Researcher: The target is peptidyl-tRNA hydrolase from Meliponini: MKYRNKNQCGERKSNKSINPLINRRQPDPLQYVFYAILNTDLQMNQGIAAANIAIALMFLYNKLETNNVKCQYIDCWKRNGQRIIILKGYDHKHLKYLQEEVKFLALGTYVVRNKWNRNGTIKVLAVFGQKEYLQEVFEGLSYLR

The starting binder is an antibody Fv: VH: EVQLVESGGGLVQPGGSLRLSCAASEFTSGNDRYSWVRQAPGKGLEWVSVIYPSGSTDYADSVKGRFTISRDSSKNTLYLQMNSLRAEDTAVYYCARRDGIFAFVYWGQGTLVTVSS VL: DIQMTQPPSPLFASVGDRVTITCRASQSIGKLLAWYQQKPGKAPKLLIYKASTLQSGVPSRFSGSGSETEFTLTISSLQPDDFATYYCQQSIMLPHTFGQGTKVEIK

Where does it sit?

Modeller: Across helical residues including Tyr97, Glu100, Glu101, Phe104 and Glu136, and loops carrying Tyr90, Gly140 and Leu141. H: and L: mark the binder's heavy and light chains, each numbered sequentially; target residues have no prefix. All structures and binding changes here come from a prediction model, not from measurement. Each candidate is compared with the baseline, the best design so far.

Researcher: Do H:S54I and L:G30Y together hurt or help?

Modeller: They hurt predicted binding badly. In the baseline, H:Ser54 hydrogen-bonds to Glu100 and rests against Lys103 and Phe104, while L:Gly30 grazes Gly140. The candidate has no reliable pose, so neither larger side chain can be singled out.

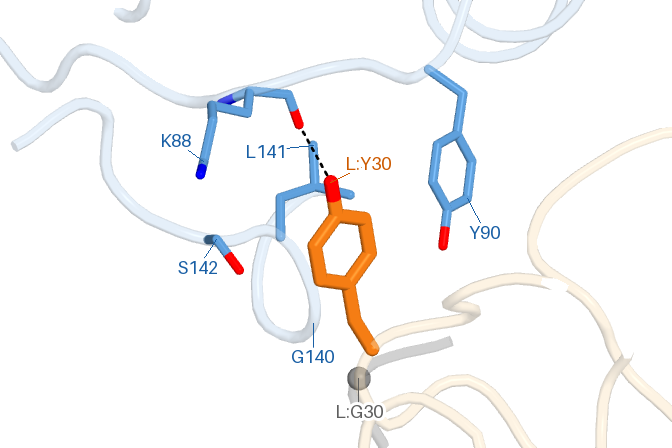
L:G30Y near Tyr90, Gly140 and Leu141, with the old side chain gray, the new one orange and target residues blue. Dashes in these pictures mark polar contacts in a single prediction; some don't hold up in repeat predictions, and the text doesn't count them.

Researcher: How about H:N31G with H:I101A: better, worse or equivalent?

Modeller: Equivalent, by prediction. H:Asn31 only skims the target, while H:Ile101 packs against Glu101 and Val137. Neither replacement holds a contact, and H:Arg98 loses its hydrogen bond to Tyr97. H:Phe102 picks up Val137, perhaps compensating.

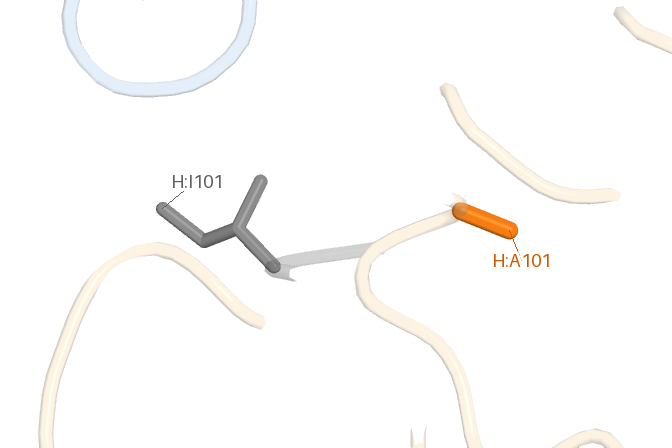
H:I101A, with the old binder overlaid on the new pose and no target residue near enough to draw.

Researcher: Suppose we introduce H:S54A and H:I101R.

Modeller: Binding would probably weaken. Alanine cannot hydrogen-bond to Glu100, and arginine gives up the isoleucine's packing while merely brushing Glu136. The pose shifts, and L:Ile92 leaves Leu141. Either mutation could be responsible.

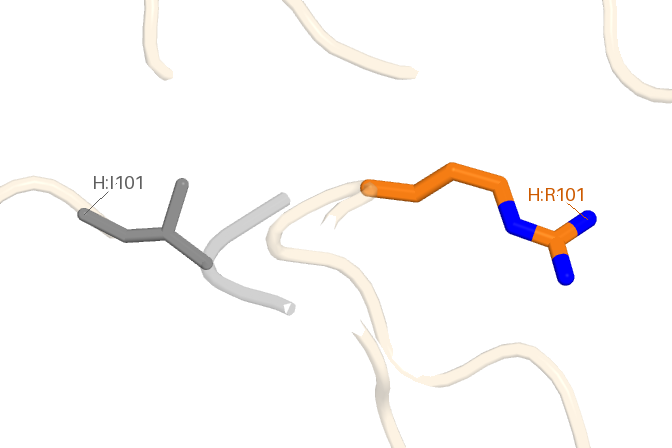
H:I101R, with the old binder overlaid on the new pose and no target residue within drawing range.

Researcher: Is binding gained or reduced with H:I101F?

Modeller: Neither, in the model. The ring keeps Glu101 and Val137 and adds Leu105, so there seems to be room for bulk but little reward.

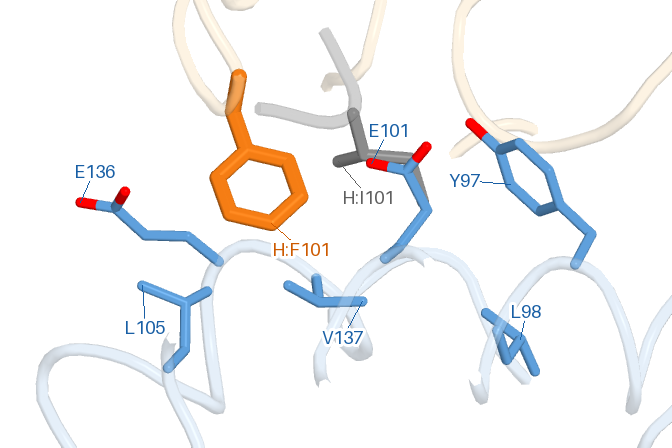
H:I101F beside Glu101, Leu105 and Val137.

Researcher: Does H:S54N outperform the baseline?

Modeller: No, it is predicted to underperform. Serine's hydrogen bond to Glu100 and its packing give way to glancing contacts with Glu100 and Lys103. Asparagine is polar too, but may be too large to fit the same way.

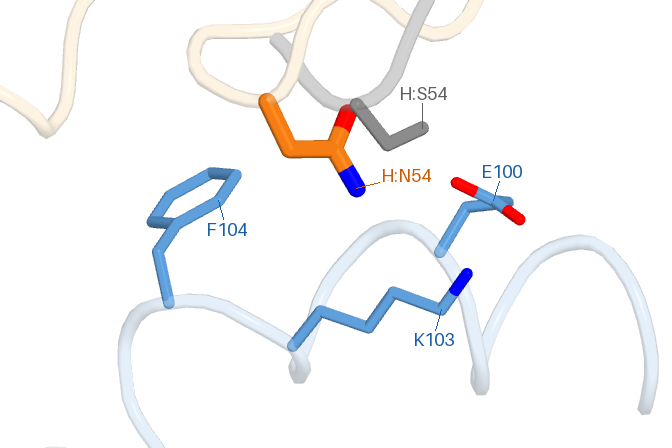
H:S54N beside Glu100, Lys103 and Phe104.

Researcher: Should H:R98L with H:F102N be avoided?

Modeller: Yes, computed binding drops. H:Arg98 forms a salt bridge with Glu101 and a hydrogen bond to Tyr97, and leucine can make neither. Asparagine also loosens the phenylalanine's packing on Glu136. The lost charge is a plausible cause, though it isn't tested alone.

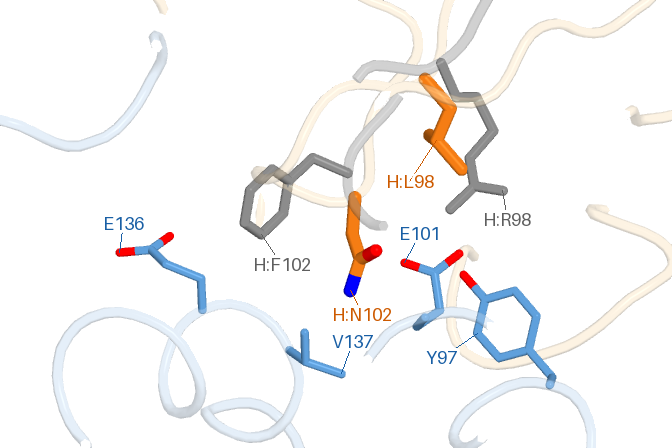
H:R98L and H:F102N near Tyr97, Glu101, Glu136 and Val137.

Researcher: Does H:F102T alone hurt or help?

Modeller: Neither, the prediction says. Threonine loses the Glu136 contact, and H:Ile101 slips off Val137. That packing looks dispensable, which points further toward H:Arg98 in the previous candidate.

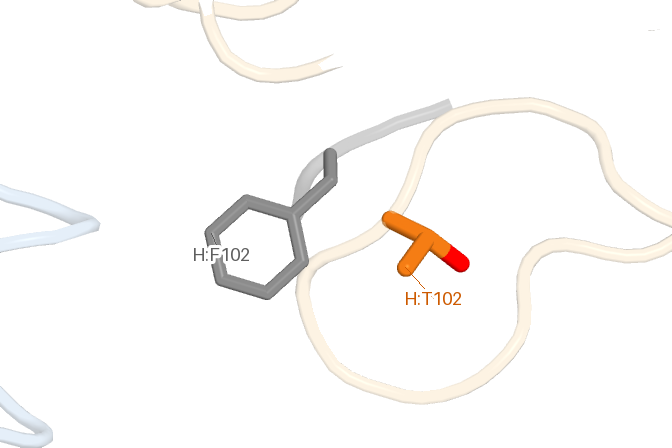
H:F102T, with the old binder overlaid on the new pose and no target residue close enough to show.

Researcher: How do you rate L:G30L with L:M93L?

Modeller: A much worse predicted binder, with no trustworthy pose. L:Met93 ordinarily lies against Tyr90 and His94. Branched leucine might fit there less well than flexible methionine, but the added bulk at L:30 could also matter.

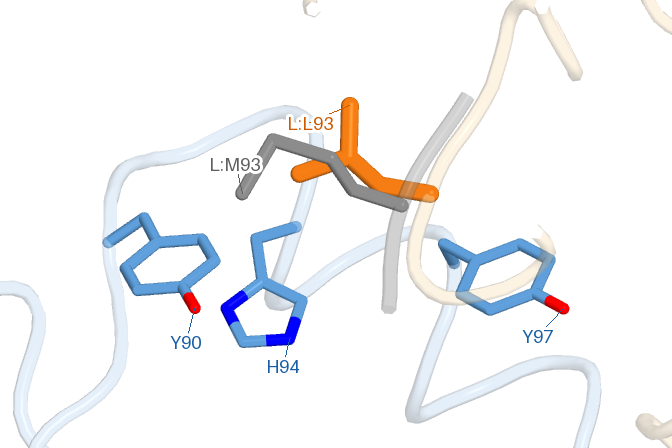
L:M93L beside Tyr90, His94 and Tyr97.

Researcher: What would happen with H:Y52P?

Modeller: Binding would probably weaken sharply. H:Tyr52 packs against Glu100, and with proline no dependable pose emerges. Proline removes the aromatic ring and, next to H:Pro53, may distort the loop.

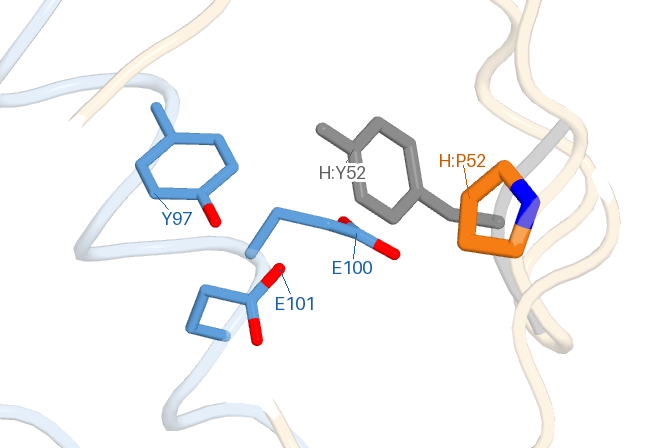
H:Y52P near Tyr97, Glu100 and Glu101.

Researcher: Is binding gained or reduced with H:Y52W and L:G30L?

Modeller: Gained, in the model, and this becomes the baseline. Tryptophan's broader ring spans Tyr97, Glu100 and Glu101, where tyrosine reaches only Glu100. Leucine packs against Gly140 and Leu141, where glycine offers no side chain. L:Ser28 and L:Ile92 also engage Tyr90 as L:Gln27 lets go. The mutations share the credit, but tolerance of L:Leu30 here casts suspicion on L:M93L earlier.

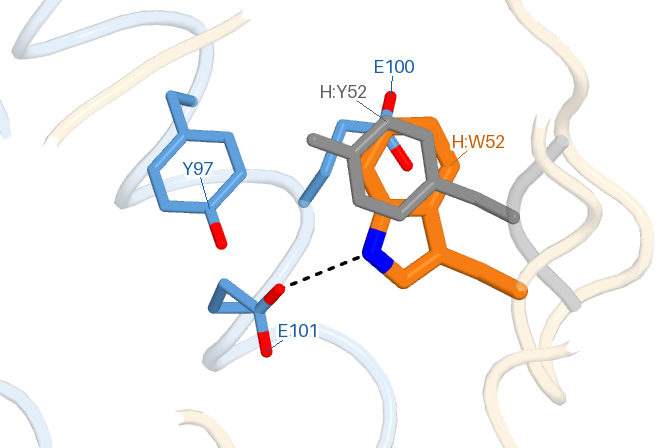
H:Y52W beside Tyr97, Glu100 and Glu101.

Researcher: Does L:L32K beat that new baseline?

Modeller: Yes, it is predicted to, and we carry it forward. L:Leu32 has no lasting contact in that design, whereas lysine hydrogen-bonds to the Glu136 backbone. A long, positive donor seems to suit this acidic edge, even though L:Lys50 loses a salt bridge with Glu139.

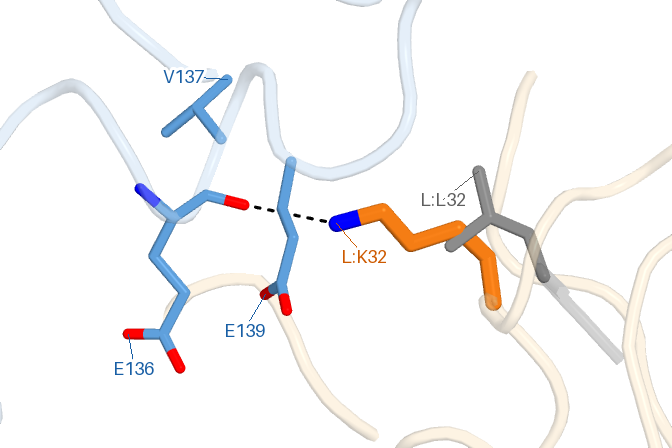
L:L32K near Glu136, Val137 and Glu139.

Researcher: Should we avoid H:G30S with H:S54A?

Modeller: Not necessarily; the pair is computed to be neutral. H:30 loses only faint contacts, and alanine trades the Glu100 hydrogen bond for packing on Lys103. L:Lys32 also loses its bond, and H:Asp58 approaches the like-charged Glu100. The contacts don't explain why this costs so little, but the serine at H:54 appears replaceable here.

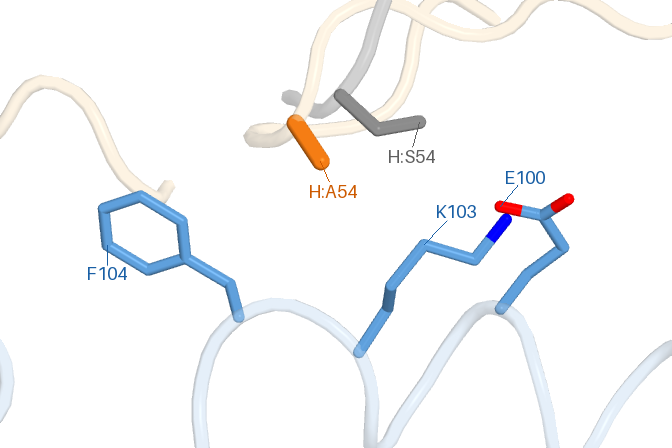
H:S54A beside Glu100, Lys103 and Phe104.

Researcher: Do H:W52H and L:L30M hurt or help?

Modeller: They hurt greatly, by prediction. Histidine keeps only Glu100 of tryptophan's three partners, and L:Lys50 loses its salt bridge with Glu136. Methionine actually extends the packing from Gly140 to Tyr90 and Leu141, so the smaller ring is the likelier cause.

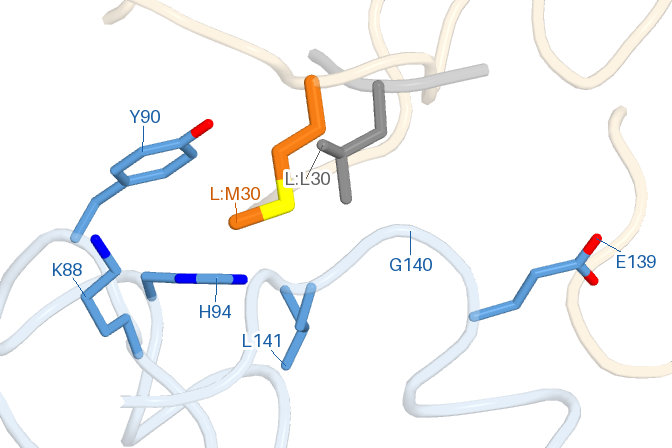
L:L30M near Tyr90, Gly140 and Leu141.

Researcher: Is H:D58Y better, worse or equivalent?

Modeller: Worse, as modelled. H:Asp58 forms a salt bridge with Lys96, while neutral tyrosine just grazes Lys93. The bridge between L:Lys50 and Glu136 goes too. A negative charge seems to suit this lysine-rich spot.

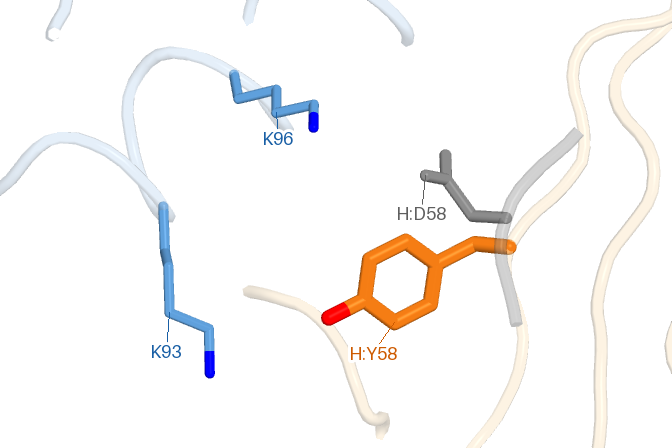
H:D58Y near Lys93 and Lys96.

Researcher: Suppose we introduce L:I29V and L:S91Y.

Modeller: Binding would likely improve, making this the baseline. L:29 has no stable target contact either way, and L:91 keeps its backbone hydrogen bond to Tyr97. L:His96 gains a hydrogen bond to Tyr97, so the benefit may be indirect, through loop positioning. The two mutations can't be separated.

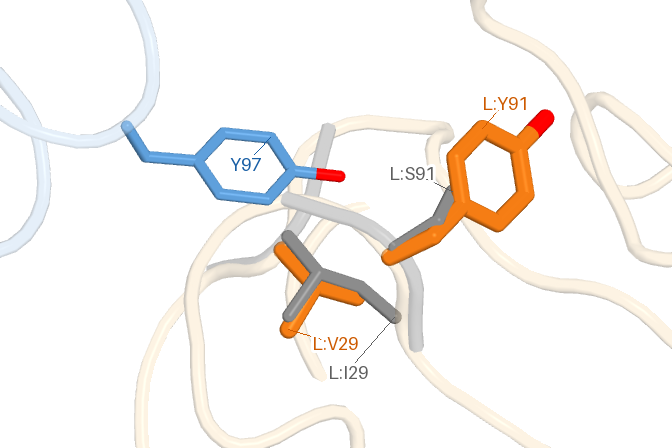
L:S91Y and L:I29V, with target Tyr97.

Researcher: Is binding gained or reduced with L:K32Y and L:Y91R?

Modeller: Greatly reduced, in the prediction. Tyrosine at L:32 hydrogen-bonds to the backbone of Val137 and Glu139 instead of Glu136, and arginine at L:91 loses the bond to Tyr97. H:Ser54 and H:Ser56 release Glu100, and H:Asp58 releases Lys96, suggesting that the pair unsettles the wider interface.

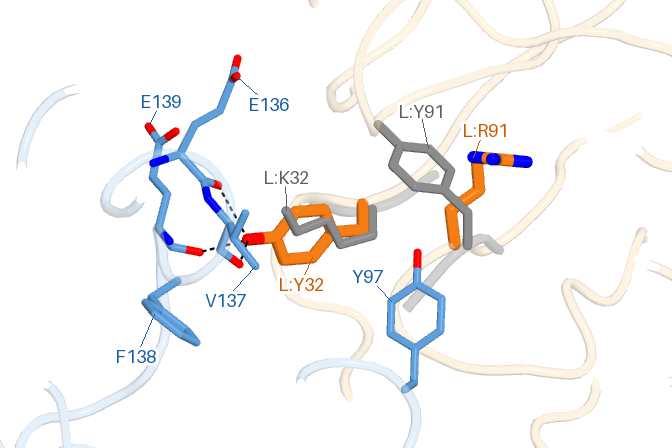
L:K32Y and L:Y91R near Tyr97, Glu136, Val137 and Glu139.

Researcher: Which design is best overall?

Modeller: The one carrying H:Y52W, L:I29V, L:G30L, L:L32K and L:S91Y. It has a confidently modelled interface and far better predicted binding than the start: VH: EVQLVESGGGLVQPGGSLRLSCAASEFTSGNDRYSWVRQAPGKGLEWVSVIWPSGSTDYADSVKGRFTISRDSSKNTLYLQMNSLRAEDTAVYYCARRDGIFAFVYWGQGTLVTVSS VL: DIQMTQPPSPLFASVGDRVTITCRASQSVLKKLAWYQQKPGKAPKLLIYKASTLQSGVPSRFSGSGSETEFTLTISSLQPDDFATYYCQQYIMLPHTFGQGTKVEIK

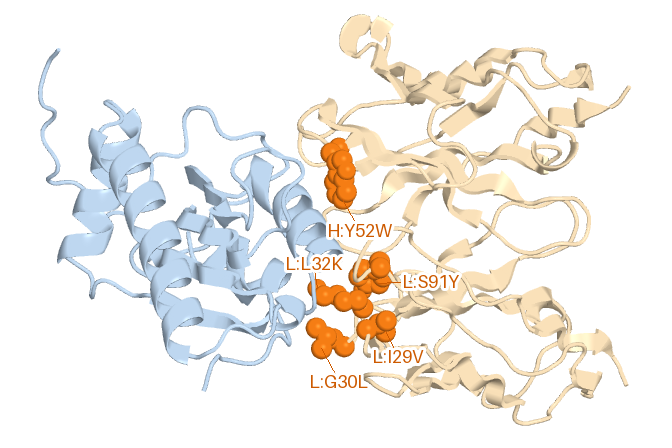
The final complex, with the target pale blue, the binder pale orange and the changed side chains as orange spheres.

Researcher: So what does this target want?

Modeller: The predictions favor surrounding Tyr97, with a broad aromatic at H:52, packing from L:Met93 and L:Leu94, and hydrogen bonds from H:Arg98, L:His96 and the L:Tyr91 backbone. They favor matching charges: H:Arg33 and H:Arg98 at Glu101, H:Asp58 at Lys96, and lysines at L:32 and L:50 by Glu136. The best design also has leucine at L:30 against Tyr90, Gly140 and Leu141, and small serines at H:54 and H:56 beside Glu100, while H:101 and H:102 look fairly tolerant.

They argue against shrinking the H:52 ring, enlarging H:54 or removing the charge at H:58. On evidence from paired mutations only, they also discourage replacing H:Arg98 or L:Met93, and combining tyrosine at L:32 with arginine at L:91.